Replacements in a minibinder against a Paraburkholderia phenoliruptrix esterase-domain protein

The target was an SGNH hydrolase-type esterase domain-containing protein from Paraburkholderia phenoliruptrix.

Target sequence: MQSYFWDRTLAAILVGMTPMLHTTAEAHTAHYLERVKSFEMDKGIYDVAMVGDSLTEGGKWALLFPRVTIANRGISGDTIDGVLHRTETIRSTGAKQIFLMIGVNDVLSGGLSAADIIPSYELMIDSLRATGAQVFVESTLYTDYAGRERVNAQIAVLNHVLADFCRARNVVFIDVNSVLSVGERLREDVTVDHLHLNALGYSLWAAKIRPLLATTDP

Starting minibinder: GREFTEEDIEILEDFAKLLVKYYKKWLANDGEDFEIDDDDFDDEKLDRVADIFSDPEDQELAAKIVKYMKAGEFKKMFKYMIDEVGPDFLLFFA

Co-folded model of the target and the binder:
């Protein structure tokens, strides 16, 4: 049963949105390529790289962490496979620390289970460690939209396995859901649309990771 | 069966592009309304979006979204869309 199909009114909107779905997919691919190109042209050397999807891209990291230089390597819509195809753009930052949050789009896209994506996630962690940076793995964030239970159950399984994997490899795992969620649900007061964070959400995320940032001279 | 004309598809594509543009701006504005640029859209084209649908309930839904958009009431517009269409539309903008 297709649980996201609704009454007749909503079904007609979905039919009218068919051209929008195609246009949106093309826009995501173009954005990925534009962001990668900009990263390749960036000759800056940074203390820290933030790697991830739209949650990372949307972070105003320089304002949140004014004492360190940060390469924003987030790309809206990105997945684990997308990160795997751009690791050189992360290595080239020279960053000694990498903070990684990714996975929500993998679970949302096509209904992938945690089991489907865990091997690629582990490969991605190893690939990022191969840059020579210390990798900090952040828990994949829960959502707060209606019908969220199936998606959030997969996110919970993913985070459990990632925590164990990181422990076994002496990789730091950061449970950001401890400050952004209640149970297996994103807090309503930290989001604008049940998925993306507002300013409060970013401040809580920043406070969670701030003690782990290597300081540089002011 | 009922089919959309090439003009209907063009109108819906332009509408979709506006929705994506305004969604991104709304997120960047911390989920608050922002001032519309009068040059962003063609009022006549937007007024025709609802007419593309044959079901009166679908026409009313589309007309309400267009009304919010023209008024710059983006918080109401996107909340209405999430509530009425459901969270799966978020996949189109993520």

All structures and binding changes were predicted by computer, and none was measured in the lab.

Trial 1. With Ile9Trp + Leu90Asp in place, the binder was predicted to bind worse than the starting design. Neither sequence settled into a reliable pose, so no contacts could explain the result. The start remained the working design.

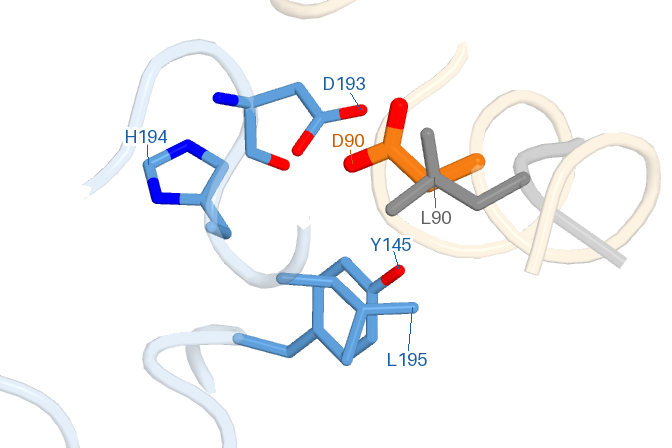
Leu90Asp near target Tyr145, Asp193 and Leu195, with the old side chain gray, the new one orange and target residues blue. Only one of the repeated predictions is pictured each time, with dashes for its possible hydrogen bonds; the text follows the consensus of the predictions, so the two can differ.

Trial 2. In the Leu90Tyr variant, predicted recognition of the target was better. A defined pose emerged, in which Tyr90, in binder helix 5, lay against target Leu108, Tyr145 and Leu195 and hydrogen-bonded to the backbone of target Asp193. Tyrosine probably suited this site by offering both a broad nonpolar ring and a polar tip. This became the working design.

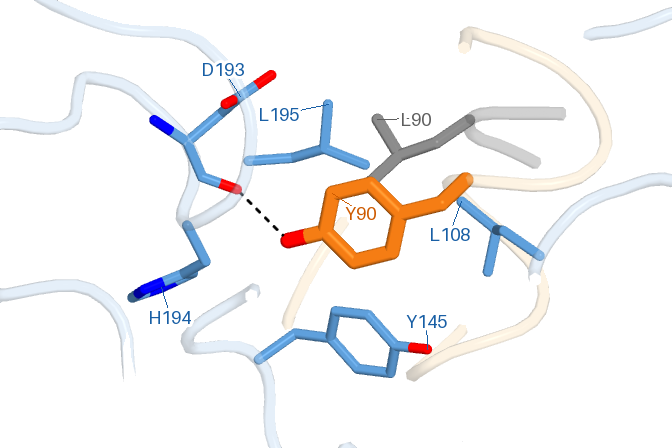
Leu90Tyr with target Leu108, Tyr145, Asp193 and Leu195.

Trial 3. In silico, the affinity of Ile65Leu + Tyr90Phe declined relative to the working design. Phe90 held none of tyrosine's contacts, and in a shifted pose binder Leu91 took over target Leu108 and Tyr145. Position 65 made no lasting contact either way, which pointed to the missing hydroxyl as the likelier cause. Both replacements were dropped.

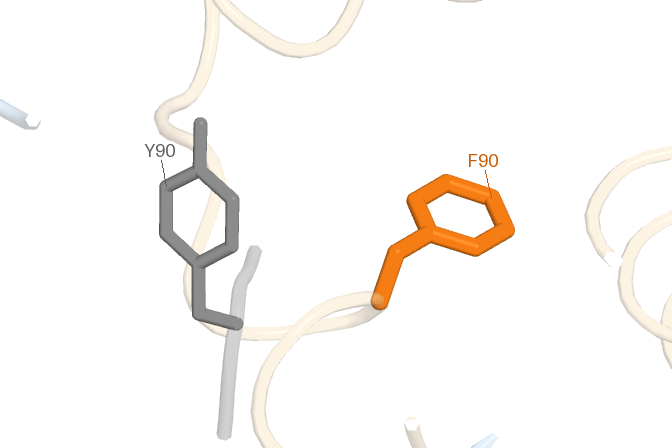
Tyr90Phe, with the old binder overlaid on the new pose and no target residue near enough to draw.

Trial 4. Under Asp30Ala + Asp88Tyr, interaction with the target was predicted to be disfavoured. Asp30, in a binder loop, had rested on target Asn198 and hydrogen-bonded to the Ala199 backbone, whereas binder Asp88 had no stable contact. The variant lacked a reliable pose, perhaps because alanine offered too little at position 30, and was discarded.

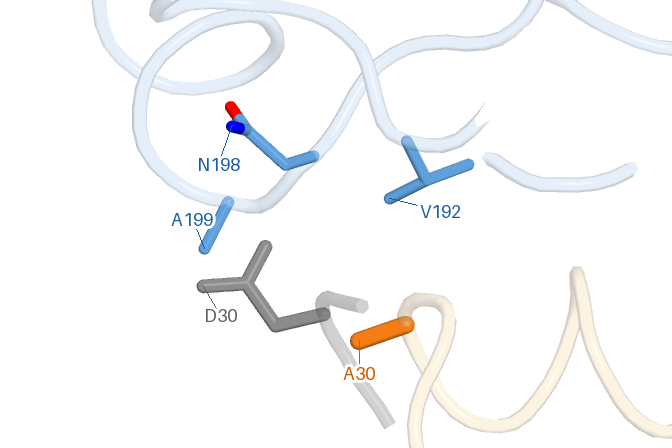
Asp30Ala with target Val192, Asn198 and Ala199.

Trial 5. With Asp30Asn + Asp88Gly, the binder was expected to bind worse. The pose moved, and Asn30 only grazed target Lys60, Val192, Asn198, Ala199 and Tyr202, without the backbone hydrogen bond. Gly88 stayed off the target but could have loosened helix 5. Neither was kept.

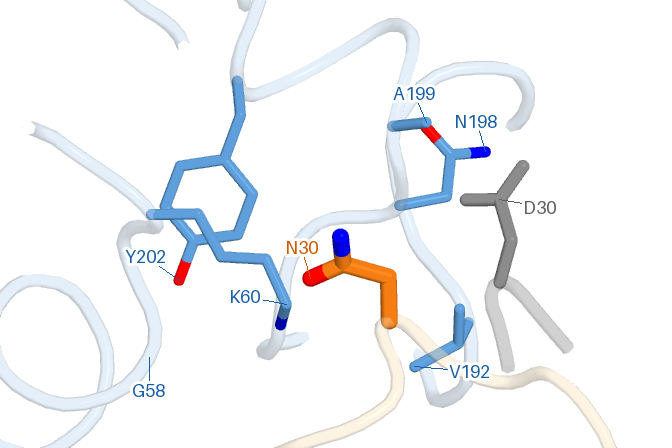
Asp30Asn with target Lys60, Asn198, Ala199 and Tyr202.

Trial 6. In the Ala16Met + Ile65Leu variant, modelled recognition was intact. Met16, in binder helix 1, brushed target Met17 and Thr24, and Leu65 again found no partner. In the shifted pose, binder Glu57 formed a salt bridge with target Arg8 and binder Leu61 met target Thr9, for no net gain. The working design stood.

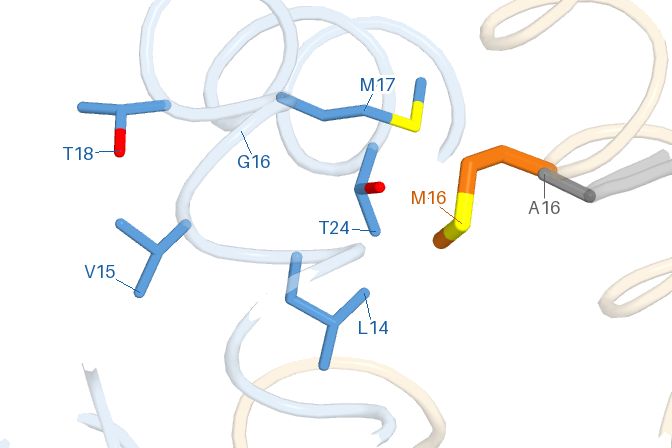
Ala16Met with target Met17 and Thr24.

Trial 7. The computed affinity of Ala28Asn + Val85Met improved over the working design. Val85, in binder helix 4, had scarcely reached target Ala11, but the longer, flexible methionine settled against Leu10, Ala11 and Leu14. This nonpolar packing seemed the likelier source of the gain, since binder position 28 only skimmed target Lys60 before and after. Both replacements were carried forward.

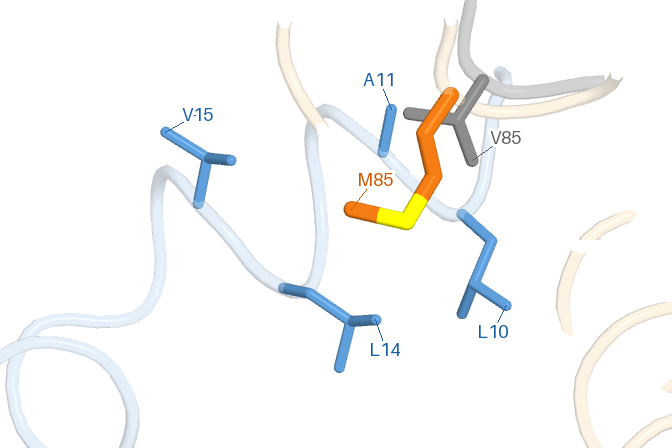
Val85Met with target Leu10, Ala11 and Leu14.

Trial 8. Under Tyr23Phe + Ile65Val, the predicted interaction was essentially unaffected. Phe23, in binder helix 1, stayed against target His196 but lost tyrosine's hydrogen bonds to Asp193 and His196. Val65 gave up isoleucine's contact with target Leu10, and the pose shifted, pulling binder Met85 off target Ala11 and Leu14. The contacts did not explain why these losses were tolerated. The pair was not adopted.

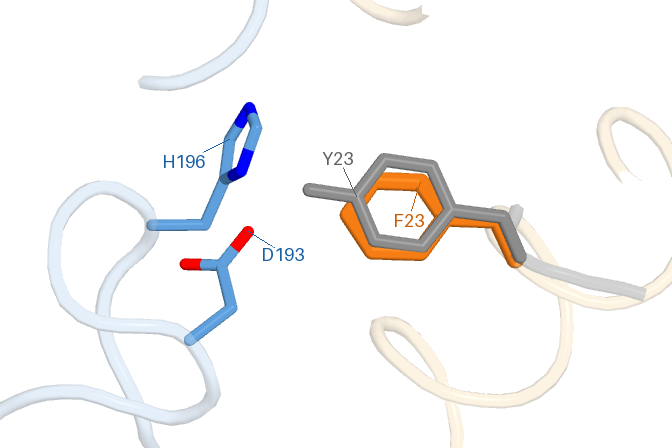
Tyr23Phe with target Asp193 and His196.

Trial 9. With Leu12Trp + Asp58Gln, the binder was predicted to bind about as well as before. Trp12, in binder helix 1, kept leucine's contacts with target Met17 and Met20 and added Ile13. Gln58, in binder helix 3, leaned on Ile13 as aspartate had. Neither extra bulk nor loss of charge appeared to matter much here, and the working design was retained.

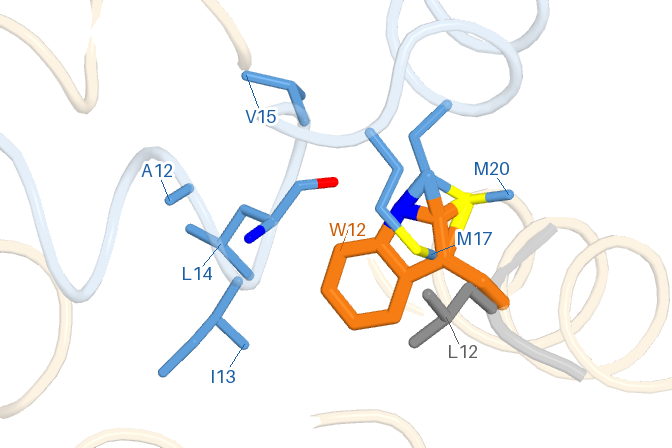
Leu12Trp with target Ile13, Met17 and Met20.

Trial 10. In the Leu27Ser + Asp30Trp variant, recognition was predicted to be better. Trp30 spread across target Lys60, Leu64, Asn198, Ala199 and Tyr202, and hydrogen-bonded to the backbone of Gly58 instead of Ala199. Its large ring, with an NH donor, plausibly covered surface that smaller residues could not. Ser27 kept target His196 but released Val192, while binder Lys24 gained target His31 and Ser76. The pair, whose contributions were not separated, entered the working design.

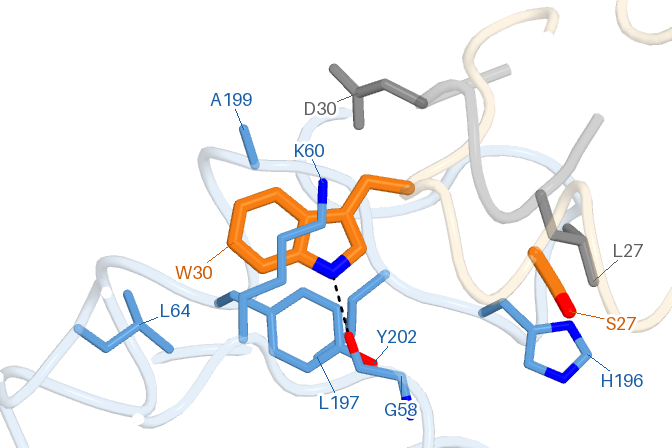
Asp30Trp + Leu27Ser with target Gly58, Lys60, Leu64, His196 and Tyr202.

Trial 11. In silico, the affinity of Asp58Val + Glu84Pro fell far below that of the working design. Val58 lost target Ile13, and Pro84 met target Trp6 where glutamate had grazed Leu10. The pose changed, taking binder Val20 off target Thr24 and Ala27. Proline lacks a backbone NH and may have distorted helix 4, although valine could also have contributed. Both were rejected.

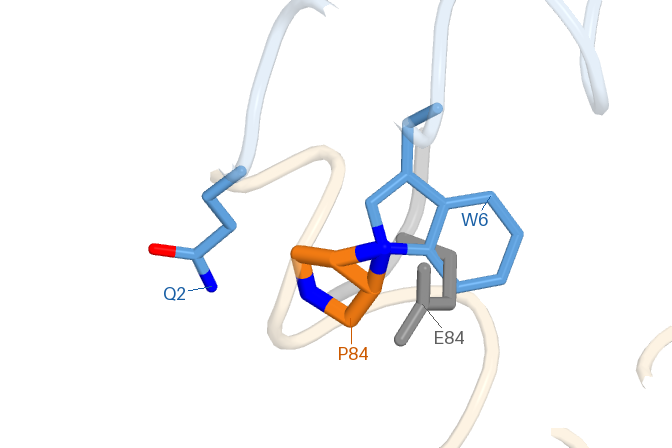
Glu84Pro with target Gln2 and Trp6, the old binder overlaid on the new pose.

Trial 12. Under Pro87Leu + Tyr90Gln, the modelled interaction was disfavoured. Gln90 preserved the hydrogen bond to the target Asp193 backbone and the contact with Leu195, but lost Leu108 and Tyr145. Leu87 also left Tyr145, where proline had sat, and only brushed target Ala11, Leu14 and Val15 as the pose moved. The hydrogen bond apparently could not compensate for the lost packing, and neither replacement was kept.

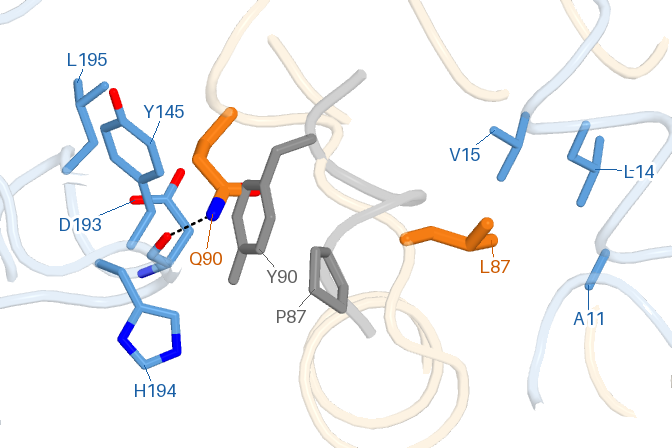
Tyr90Gln + Pro87Leu with target Leu14, Tyr145, Asp193 and Leu195, the old binder overlaid on the new pose.

Trial 13. With Phe53Tyr + Phe92Tyr, the binder was expected to bind worse. In a shifted pose, binder loop residue 53 moved from target Ile13 to Phe5. Residue 92, in helix 5, traded target Leu14 and a backbone hydrogen bond to Thr24 for Trp6. The added hydroxyls may have been unwelcome on this nonpolar surface. The pair was dropped.

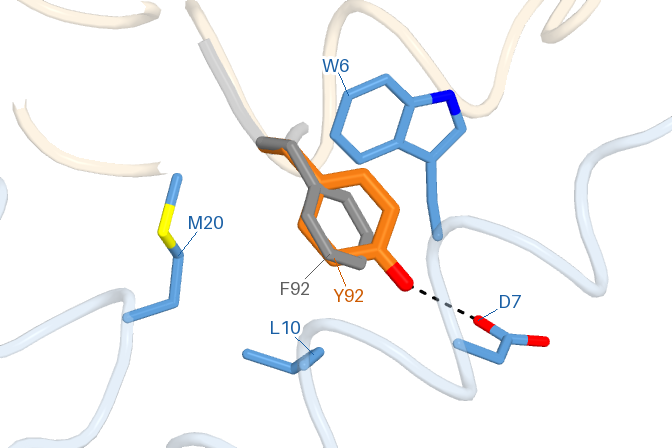
Phe92Tyr with target Trp6, Leu10 and Met20, the old binder overlaid on the new pose.

Trial 14. In the Lys24Arg + Phe92Leu variant, computed recognition was better. Arg24, in binder helix 1, kept lysine's contacts with target His31 and Ser76 and added a hydrogen bond to His31. Leu92 nestled against target Val15 and Leu21 rather than Leu14, retaining its backbone hydrogen bond to Thr24. Arginine's extra donors or leucine's compact shape could each have helped, and both joined the working design.

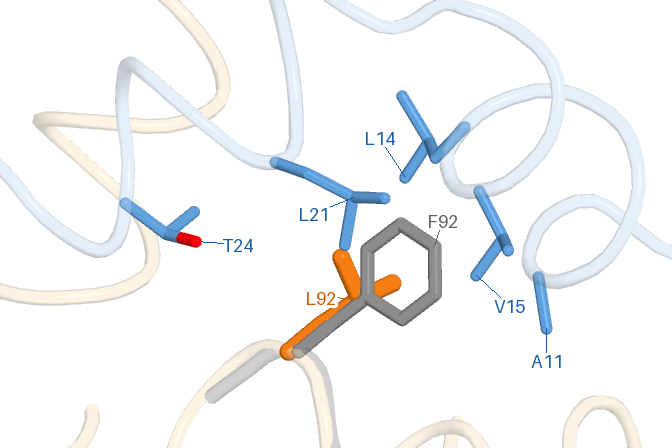
Phe92Leu with target Leu14, Val15, Leu21 and Thr24.

Trial 15. The predicted affinity of Met85Pro + Tyr90Leu declined relative to the working design. Leu90 still touched target Leu108, Tyr145 and Leu195 but lacked the hydrogen bond to Asp193. The pose shifted, and Pro85 met target Thr9 rather than Ala11. Losing the hydroxyl or placing proline in helix 4 could each have been costly. Both were discarded.

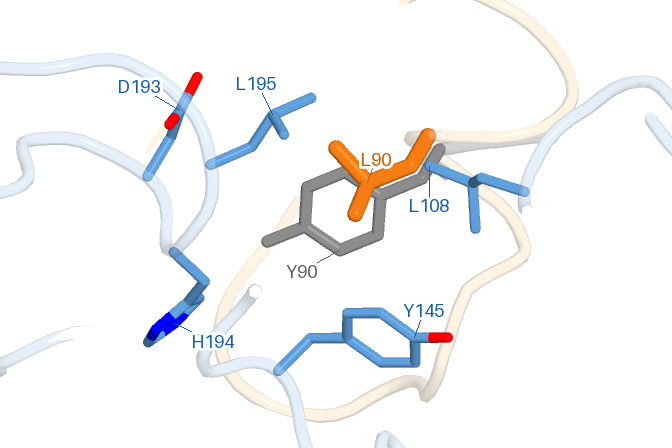
Tyr90Leu with target Leu108, Tyr145, Asp193 and Leu195.

Trial 16. Under Arg24Ala + Asn28Arg, interaction was predicted to be disfavoured. Ala24 lost target His31 and Ser76. Binder Asn28 had by now been hydrogen-bonding to target Glu57 and resting on Gly58; Arg28 instead made a salt bridge with that glutamate and a hydrogen bond to Ser76. These gains seemingly did not offset the losses, which included binder Val20's contact with target Ala27. The working design stood.

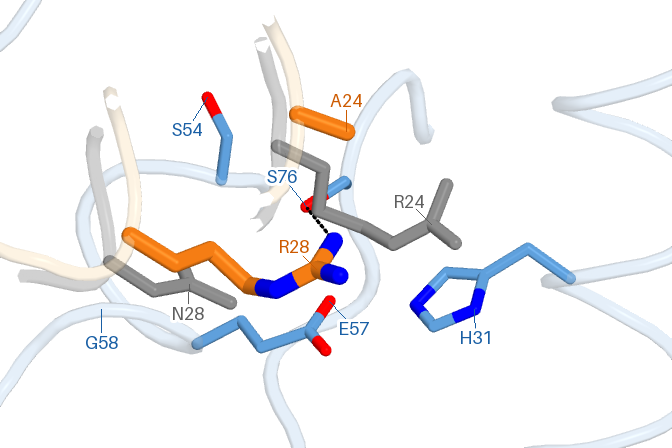
Asn28Arg + Arg24Ala with target His31, Glu57, Gly58 and Ser76.

Trial 17. With Phe4Tyr + Glu57His, the binder was predicted to bind about the same. Binder loop position 4 had no stable contact in either form. His57 only grazed target Arg8, suggesting that glutamate's salt bridge there was dispensable, although a new backbone hydrogen bond from binder Phe93 to target His28 may have compensated. Neither was adopted.

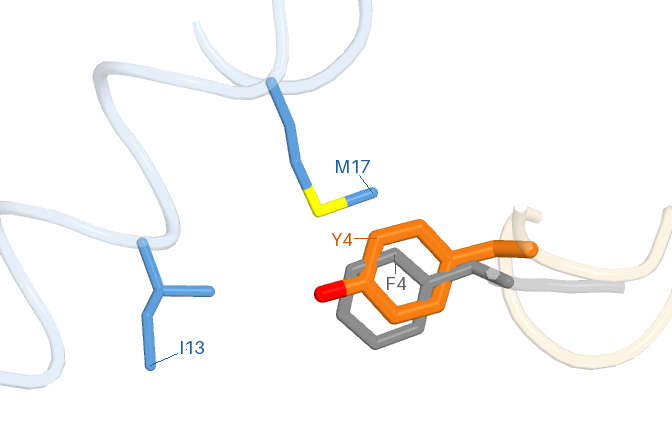
Phe4Tyr with target Ile13 and Met17.

The best design came from trial 14 and carried Lys24Arg + Leu27Ser + Ala28Asn + Asp30Trp + Val85Met + Leu90Tyr + Phe92Leu. It had a confidently modelled interface and was predicted to bind far better than the start.

Final minibinder: GREFTEEDIEILEDFAKLLVKYYRKWSNNWGEDFEIDDDDFDDEKLDRVADIFSDPEDQELAAKIVKYMKAGEFKKMFKYMIDEMGPDFYLLFA

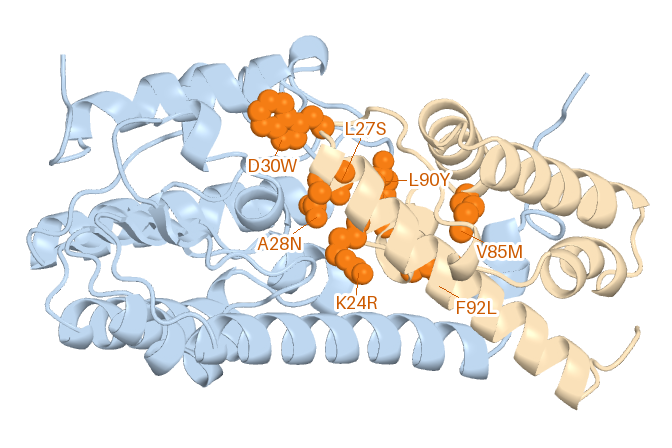
The final complex, with the target pale blue, the binder pale orange and side chains that differ from the start as orange spheres.

The predictions most clearly favoured tyrosine at binder position 90, packing among target Leu108, Tyr145 and Leu195 while hydrogen-bonding to the Asp193 backbone. With less certainty, because replacements came in pairs, they favoured a large aromatic donor at 30 for target Gly58, Lys60 and Tyr202, and arginine at 24 for His31 and Ser76. They also favoured nonpolar methionine at 85 and leucine at 92 for target Ala11, Val15 and Leu21. Binder Tyr23, Trp26 and Ser27 covered the target loop from Val192 to His196, with Asn28 on target Glu57 and Pro87 on Tyr145.

The predictions argued against variants that removed the ring or hydroxyl at binder position 90, put alanine at 24, alanine or asparagine at 30, or tyrosine at 53 and 92, or introduced proline into helix 4. Extra bulk at 12 or 16 brought no predicted benefit in the pairs tried.